Student: A glycine in a loop of the target, the transcriptional regulator SinR, offers its bare backbone amid a largely hydrophobic site. How does the starting minibinder meet that surface?

Target: MNLGRAITLCRKQRGWNQAQLAEKAEISVSYLSLLEQNKRKDPTLSVIQKIAEALAVPSGILFFLAADQTELAGLPLDLQEKLSFTALQLLNEEPSEQALL

Starting binder: SKKDHIEMITLILDIVVNHINVLGTPSKRKKRAYMRLIRADLVKLKALIAKVKRKGGYDVELVNIAEDLVTHMEGELVEFDAADAASGGSDND

The predicted pose of the binder on its target:
């Protein structure tokens, strides 16, 4: 599981830099940077929920995007592709009003 | 409705995450716990699918994804229950 990459993907899909996400999630920019680089291996559930809330998505988006191929292998490939597209649409279609800043 | 759309996506993702957790643990007790969460979410998801079909005007692609997930996960549950019964225990509903 690569949670740091998932956070980076969601943040970039919103068009945000690290400072913007960190402010919205109420975490430090340096901490967010370490998370995205996978240099903090054990973020608390509270931190993950803060990041998901800042991105205005269900936290399941982060876990789904963090899952590697072996973790997703239990699902048919077609379903995996459809879910990936749905996750990206959610990030594009529902920017929070806060993201306009 | 937008509320039903978001609820359906949330249920789909919760089921997927719990399934990943099933595959990621060697513990049969934890596997059973995650499978029970999946069962509960499948009940809710099937009810929500029926609700949006009755109301009409729903996202056809999203409902097709939800139905595919239900079919796949119900097959996984049947296989899990068969394997669990063969090992001397069952948490079937």
């Amino acid at each position: 599981m690569n949670l740091g990459r998932a956070i980076t993907l969601c943040r970039k899909q919103r068009g945000w830099n690290q400072a913007q996400l960190a402010e919205k999630a109420e975490i430090s920019v340096s901490y967010l940077s370490l998370l995205e680089q996978n240099k903090r291996k054990d973020p608390t559930l509270s931190v993950i929920q803060k990041i998901a809330e800042a991105l205005a998505v269900p936290s399941g988006i982060l876990f789904f995007l963090a899952a590697d191929q072996t973790e997703l292998a239990g699902l048919p490939l077609d379903l995996q592709e459809k879910l990936s597209f749905t996750a990206l649409q959610l990030l594009n279609e529902e920017p929070s009003e806060q993201a306009l800043l | 409705s937008k509320k039903d759309h978001i609820e359906m996506i949330t249920l789909i993702l919760d089921i997927v995450v719990n399934h990943i957790n099933v595959l990621g643990t060697p513990s049969k007790r934890k596997k059973r716990a995650y499978m029970r969460l999946i069962r509960a979410d499948l009940v809710k998801l099937k009810a929500l699918i029926a609700k949006v079909k009755r109301k009409g005007g729903y996202d056809v692609e999203l409902v097709n994804i939800a139905e595919d997930l239900v079919t796949h996960m119900e097959g996984e549950l049947v296989e899990f229950d068969a394997a669990d019964a063969a090992s001397g225990g069952s948490d079937n509903d």

Tutor: Every structure and outcome here is computed, and none has been tested by experiment. The glycine is target G74, and binder H72 hydrogen-bonds to its backbone. Also on the binder's third helix, I65 and L69 make packing contacts, and D68 forms a salt bridge with target K82. The binder's first helix lays I9, I12, L13, V16, V17 and I20 across the site.

Student: What does the binder mutation I6A do?

Tutor: It is predicted to be harmful. Binder I6 only grazes target L90, yet with alanine the mutant has no reliable pose. So light a contact hardly explains the loss.

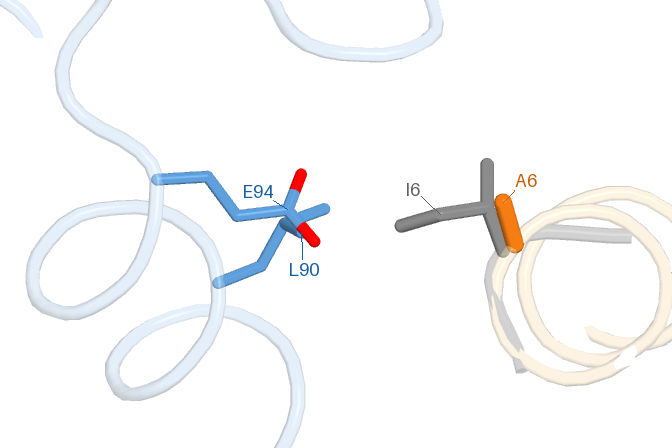
I6A laid onto the earlier pose, with the old side chain gray, the new one orange, and target L90 and E94 blue. These views use one predicted model apiece and draw its polar contacts as dashes; the text goes by what most predictions agree on, which may be fewer bonds.

Student: And H72R?

Tutor: That is a large predicted loss. Besides bonding to target G74, the histidine rests against L75 and P76, whereas the arginine mutant cannot be placed with confidence. A long, charged side chain may suit this nonpolar loop poorly.

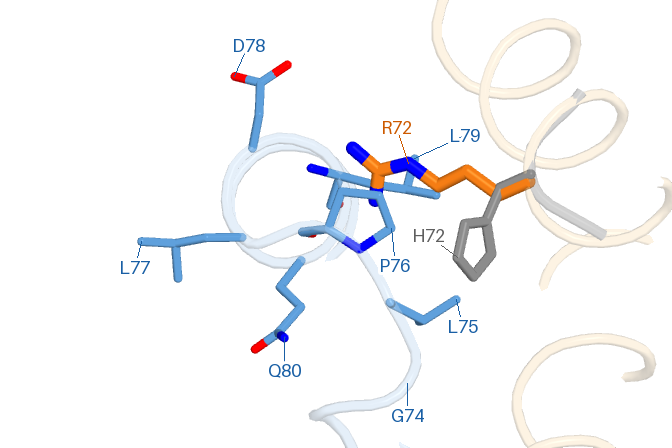
H72R laid onto the earlier pose, beside target G74, L75, P76 and L79.

Student: What about H72F?

Tutor: It scores below the start, and its placement is uncertain. Phenylalanine keeps a ring but cannot make the hydrogen bond to target G74, which this interface may depend on.

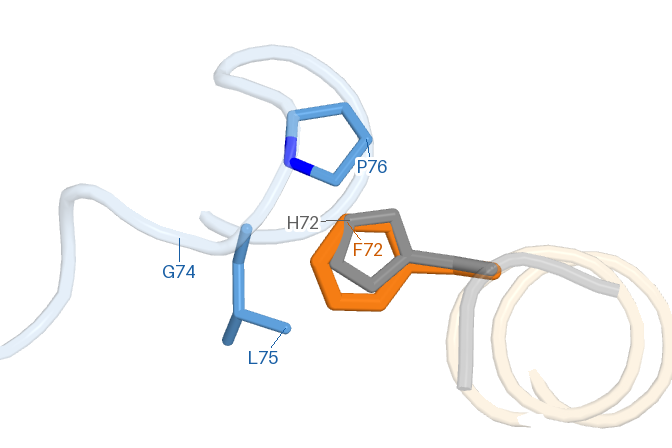
H72F with target G74, L75 and P76.

Student: How do I6R and E76N fare together?

Tutor: The pair is predicted to be harmful. The original residues just brush target L90 and G74, respectively. The mutant has no dependable pose, and neither mutation can be blamed alone.

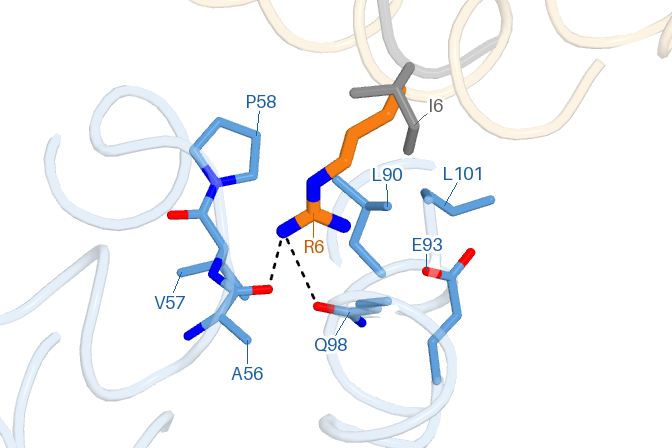
I6R near target V57, P58, L90 and E93.

Student: What happens with H72K?

Tutor: It scores far below the start, with no trustworthy pose. Like arginine, lysine swaps a compact ring for a flexible positive charge, probably a poor partner for target L75 and P76.

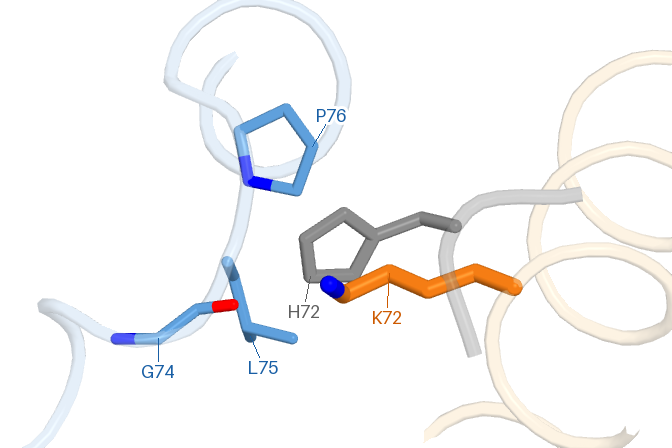
H72K beside target G74, L75 and P76.

Student: And I6Y with I65Y?

Tutor: Together they bring a large predicted loss, and the docking becomes uncertain. Binder I65 sits against target K82 and L83, where tyrosine could be too bulky, but the change near target L90 may also contribute.

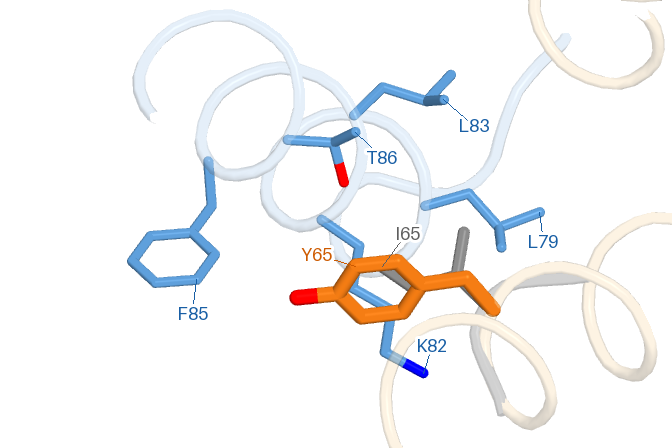
I65Y among target L79, K82, L83 and T86.

Student: What does E61F do?

Tutor: It gives a large predicted gain and becomes the running best. The glutamate, on the binder's third helix, has no stable contact, while phenylalanine packs against target K82 and F85. Covering the lysine's hydrocarbon stem and an aromatic ring probably buries enough surface to outweigh binder H72 losing touch with target L75.

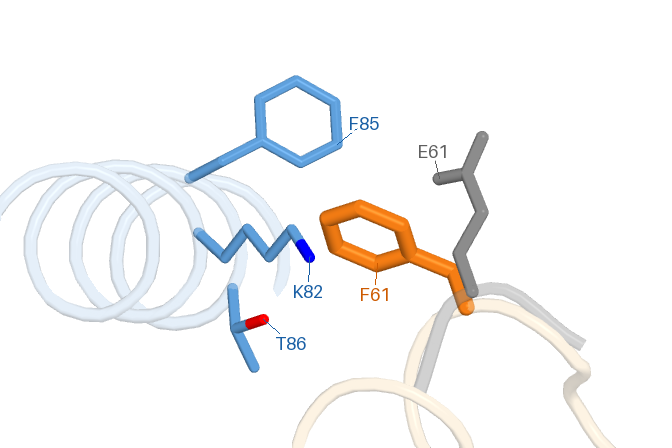
E61F with target K82, F85 and T86.

Student: With F61 in place, what about I12L and I20H?

Tutor: This mutant scores far below the running best and lacks a reliable pose. Binder I12 only skims target L83 here, while I20 lies against target E71 and L72. A polar histidine may fit that patch badly, though the two effects are not separated.

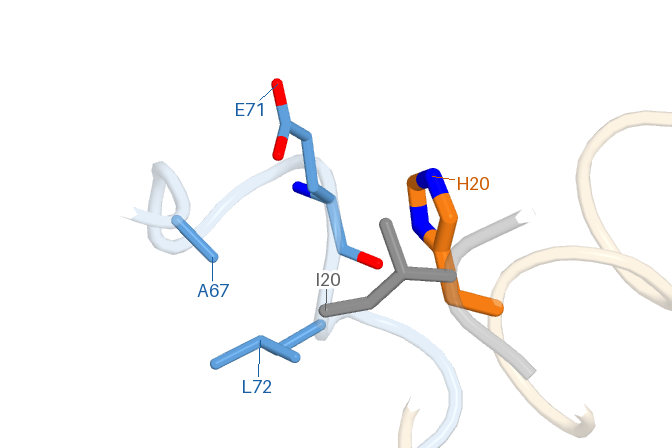
I20H near target A67, E71 and L72.

Student: And I20M alone?

Tutor: It is predicted to be helpful and is carried forward. Methionine keeps the contacts with target E71 and L72 and adds A67, plausibly because it reaches farther while staying nonpolar. Binder I12 also settles against target L83.

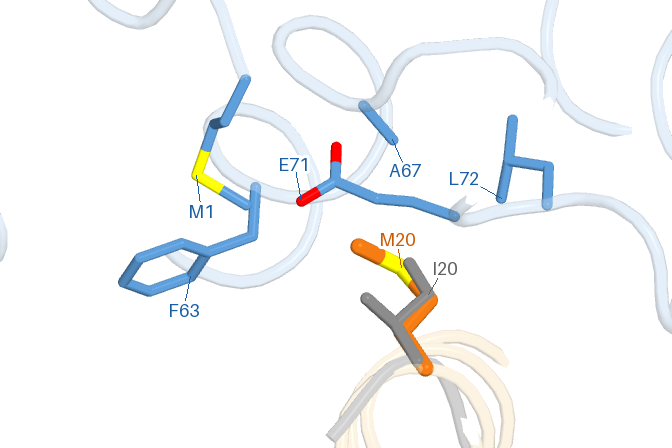
I20M with target F63, A67, E71 and L72.

Student: How does L62F fare?

Tutor: It is a large predicted loss. On the third helix, the ring turns a glancing contact with target T86 into real packing, and binder I6 gains target Q98. However, binder I9 loses T86 and binder I12 loses L83, suggesting that the ring displaces the first helix.

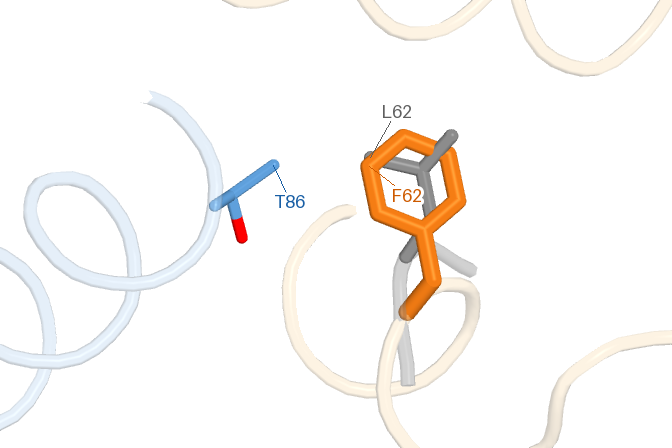
L62F beside target T86.

Student: What about I65T?

Tutor: It scores far below the running best. Threonine keeps target K82 but gives up L83, as does binder I12. Binder V16 picks up L83, and binder H19 and H72 reach target L75, but these apparently fail to replace the lost hydrophobic packing.

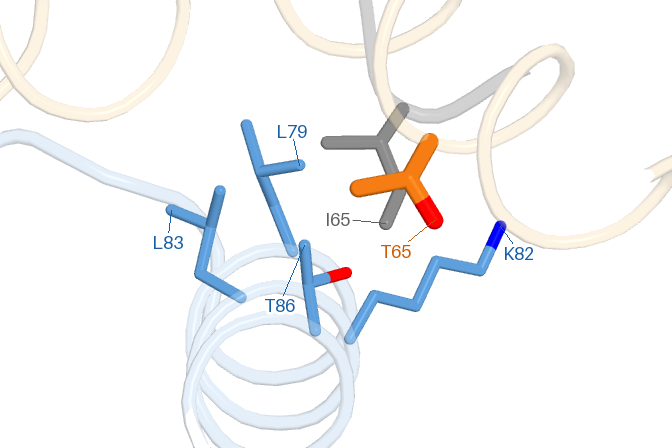
I65T among target L79, K82, L83 and T86.

Student: And K2I?

Tutor: It is predicted to be very harmful, leaving no dependable pose. Binder K2, at the start of the first helix, has no lasting contact with the target, so the contacts do not explain this.

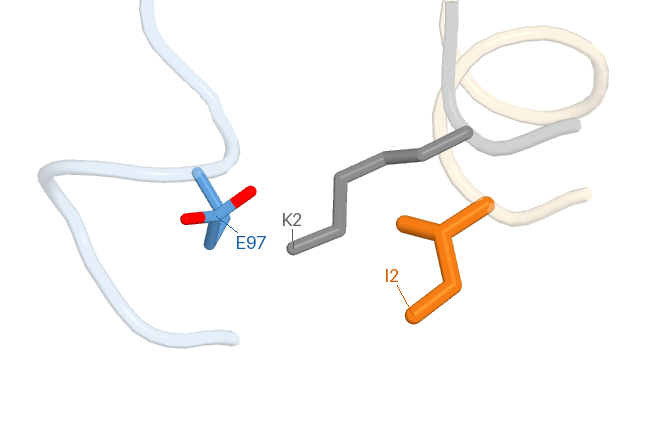
K2I with target E97.

Student: What does E76Q do?

Tutor: It is predicted to be harmless, but brings no gain and is not kept. The binder's glutamate merely grazes target G74 and glutamine makes no steady contact, so little seems to be at stake.

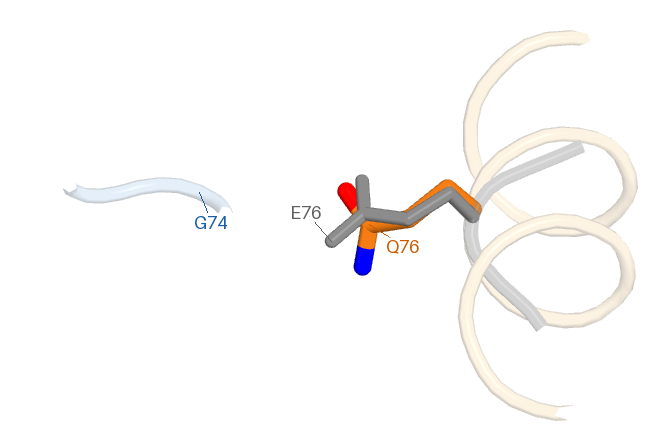
E76Q near target G74.

Student: How about L23R with I65Y?

Tutor: That is a large predicted loss, with no reliable placement. Binder L23, on the first helix, lightly touches target E71 and G74. Both mutants containing Y65 fare badly, which hints at crowding against target K82 and L83, but neither isolates it.

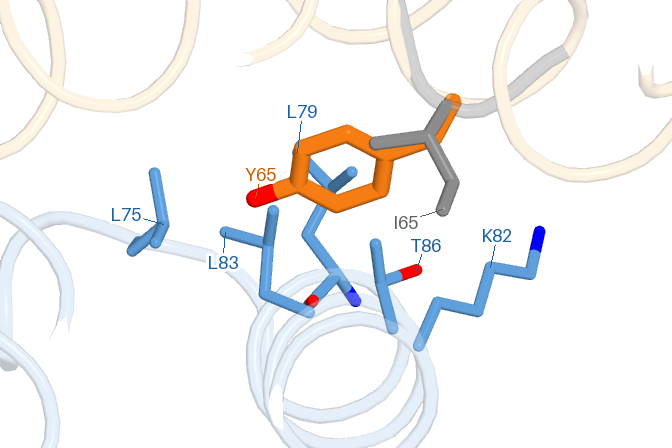
I65Y laid onto the earlier pose, near target L79, K82, L83 and T86.

Student: What happens with L13F?

Tutor: It scores above the running best and replaces it. In the middle of the first helix, phenylalanine retains target G60, I61 and F64 and adds L83 and A87, likely filling a hydrophobic hollow more completely. Binder T10, V17 and H19 gain target P58, G60 and L75, respectively, while binder I12 and I65 let go of L83.

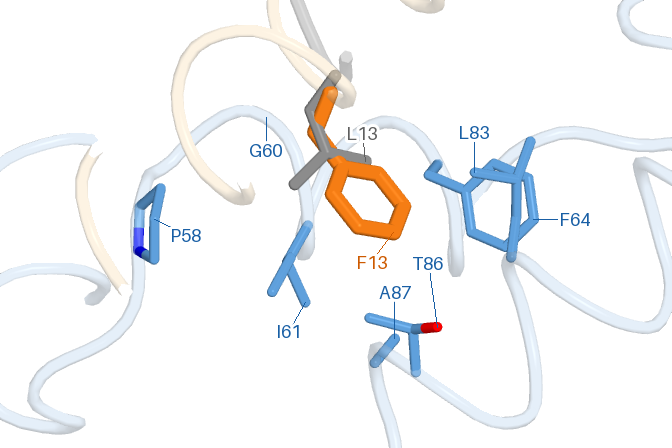
L13F among target G60, I61, F64, L83 and A87.

Student: And V17S?

Tutor: It is predicted to be harmful. Valine sits snugly against target G60 and F63, whereas serine scarcely reaches F63. A small, polar side chain probably leaves that nonpolar surface poorly covered.

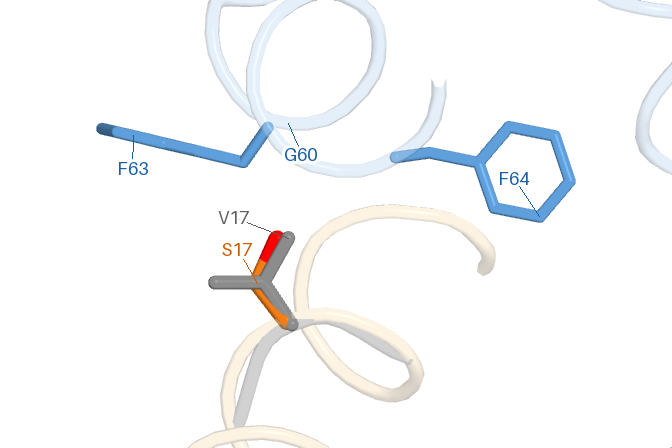
V17S with target G60, F63 and F64.

Student: What do H72T and E76R do together?

Tutor: They score about level with the running best, which stays. Threonine keeps target P76 but loses the bond to G74, while arginine packs against that glycine and bonds to its backbone. One hydrogen bond may be standing in for the other. Binder H19 also loses target L75.

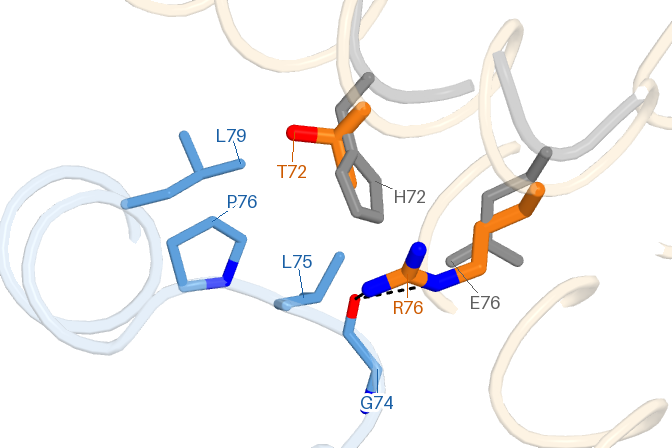
H72T and E76R beside target G74, L75, P76 and L79.

Student: How about I6F with I65T?

Tutor: The pair is a predicted gain, and both are kept. Where isoleucine only brushes target L90, binder F6 packs against V57, P58 and L90. Binder T65 holds target K82, and binder V16 gains target L83. Threonine may cost less now that binder F13 covers L83 in place of I65. The new ring could well drive the gain, but it is not tested alone.

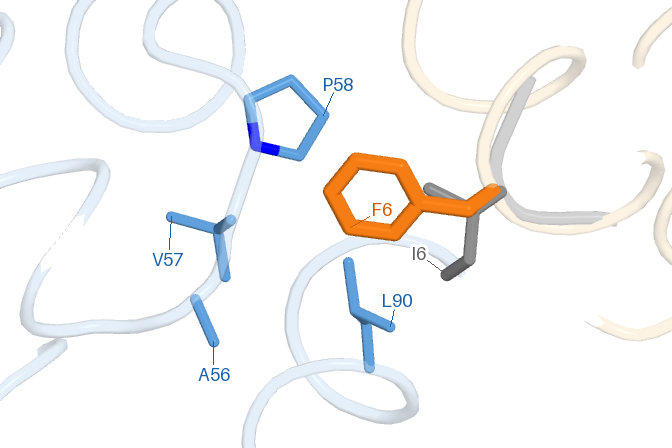
I6F with target A56, V57, P58 and L90.

Student: And H72F on this background?

Tutor: Here it is predicted to be harmless, though it is not adopted. Phenylalanine loses the bond to target G74, keeps P76 and L79, and adds L75. Binder H19 and M20 lose target L75 and L72, respectively. Since the same mutation is a loss in the starting design, better packing elsewhere may make the hydrogen bond dispensable.

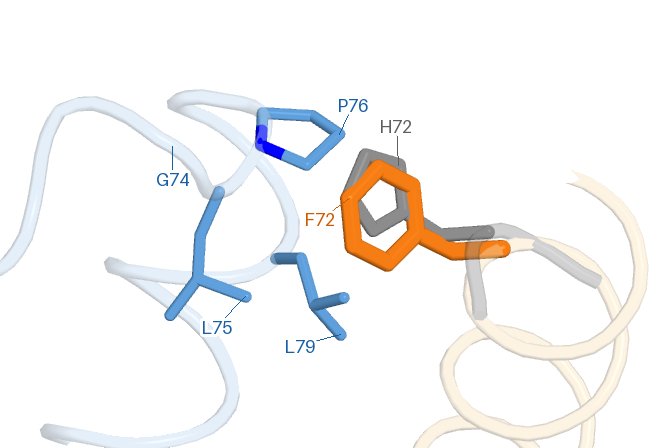
H72F near target G74, L75, P76 and L79.

Student: Which design comes out best overall?

Tutor: The one carrying I6F, L13F, I20M, E61F and I65T, which scores far above the start and has a confidently predicted interface.

Its sequence: SKKDHFEMITLIFDIVVNHMNVLGTPSKRKKRAYMRLIRADLVKLKALIAKVKRKGGYDVFLVNTAEDLVTHMEGELVEFDAADAASGGSDND

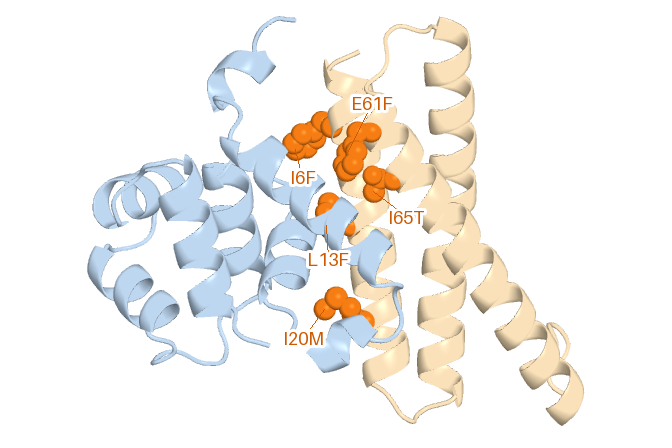
The whole final complex, with the target pale blue, the binder pale orange, and side chains that differ from the start as orange spheres.

Student: So what does SinR want from a binder?

Tutor: The predictions favor broad hydrophobic coverage from two helices. On the binder's first helix, that means an aromatic ring at 13 between target F64 and L83, a nonpolar residue at 17 against F63, and methionine at 20 reaching A67. Phenylalanine at 6 probably helps too, joining binder I9 on target P58 and L90.

On the third helix, they favor phenylalanine at 61 against target K82 and F85, alongside the unvaried binder D68 and L69, which meet target K82 and L79. Histidine at 72 suits the target's G74 loop, with phenylalanine matching it only in the improved interface. Threonine at 65 is tolerated in a binder that also has F6 and F13.

They disfavor lysine or arginine at 72, alanine at 6, serine at 17, phenylalanine at 62 and, for unclear reasons, isoleucine at 2. Tyrosine at 65 and histidine at 20 also look worth avoiding, though that evidence comes only from paired mutations.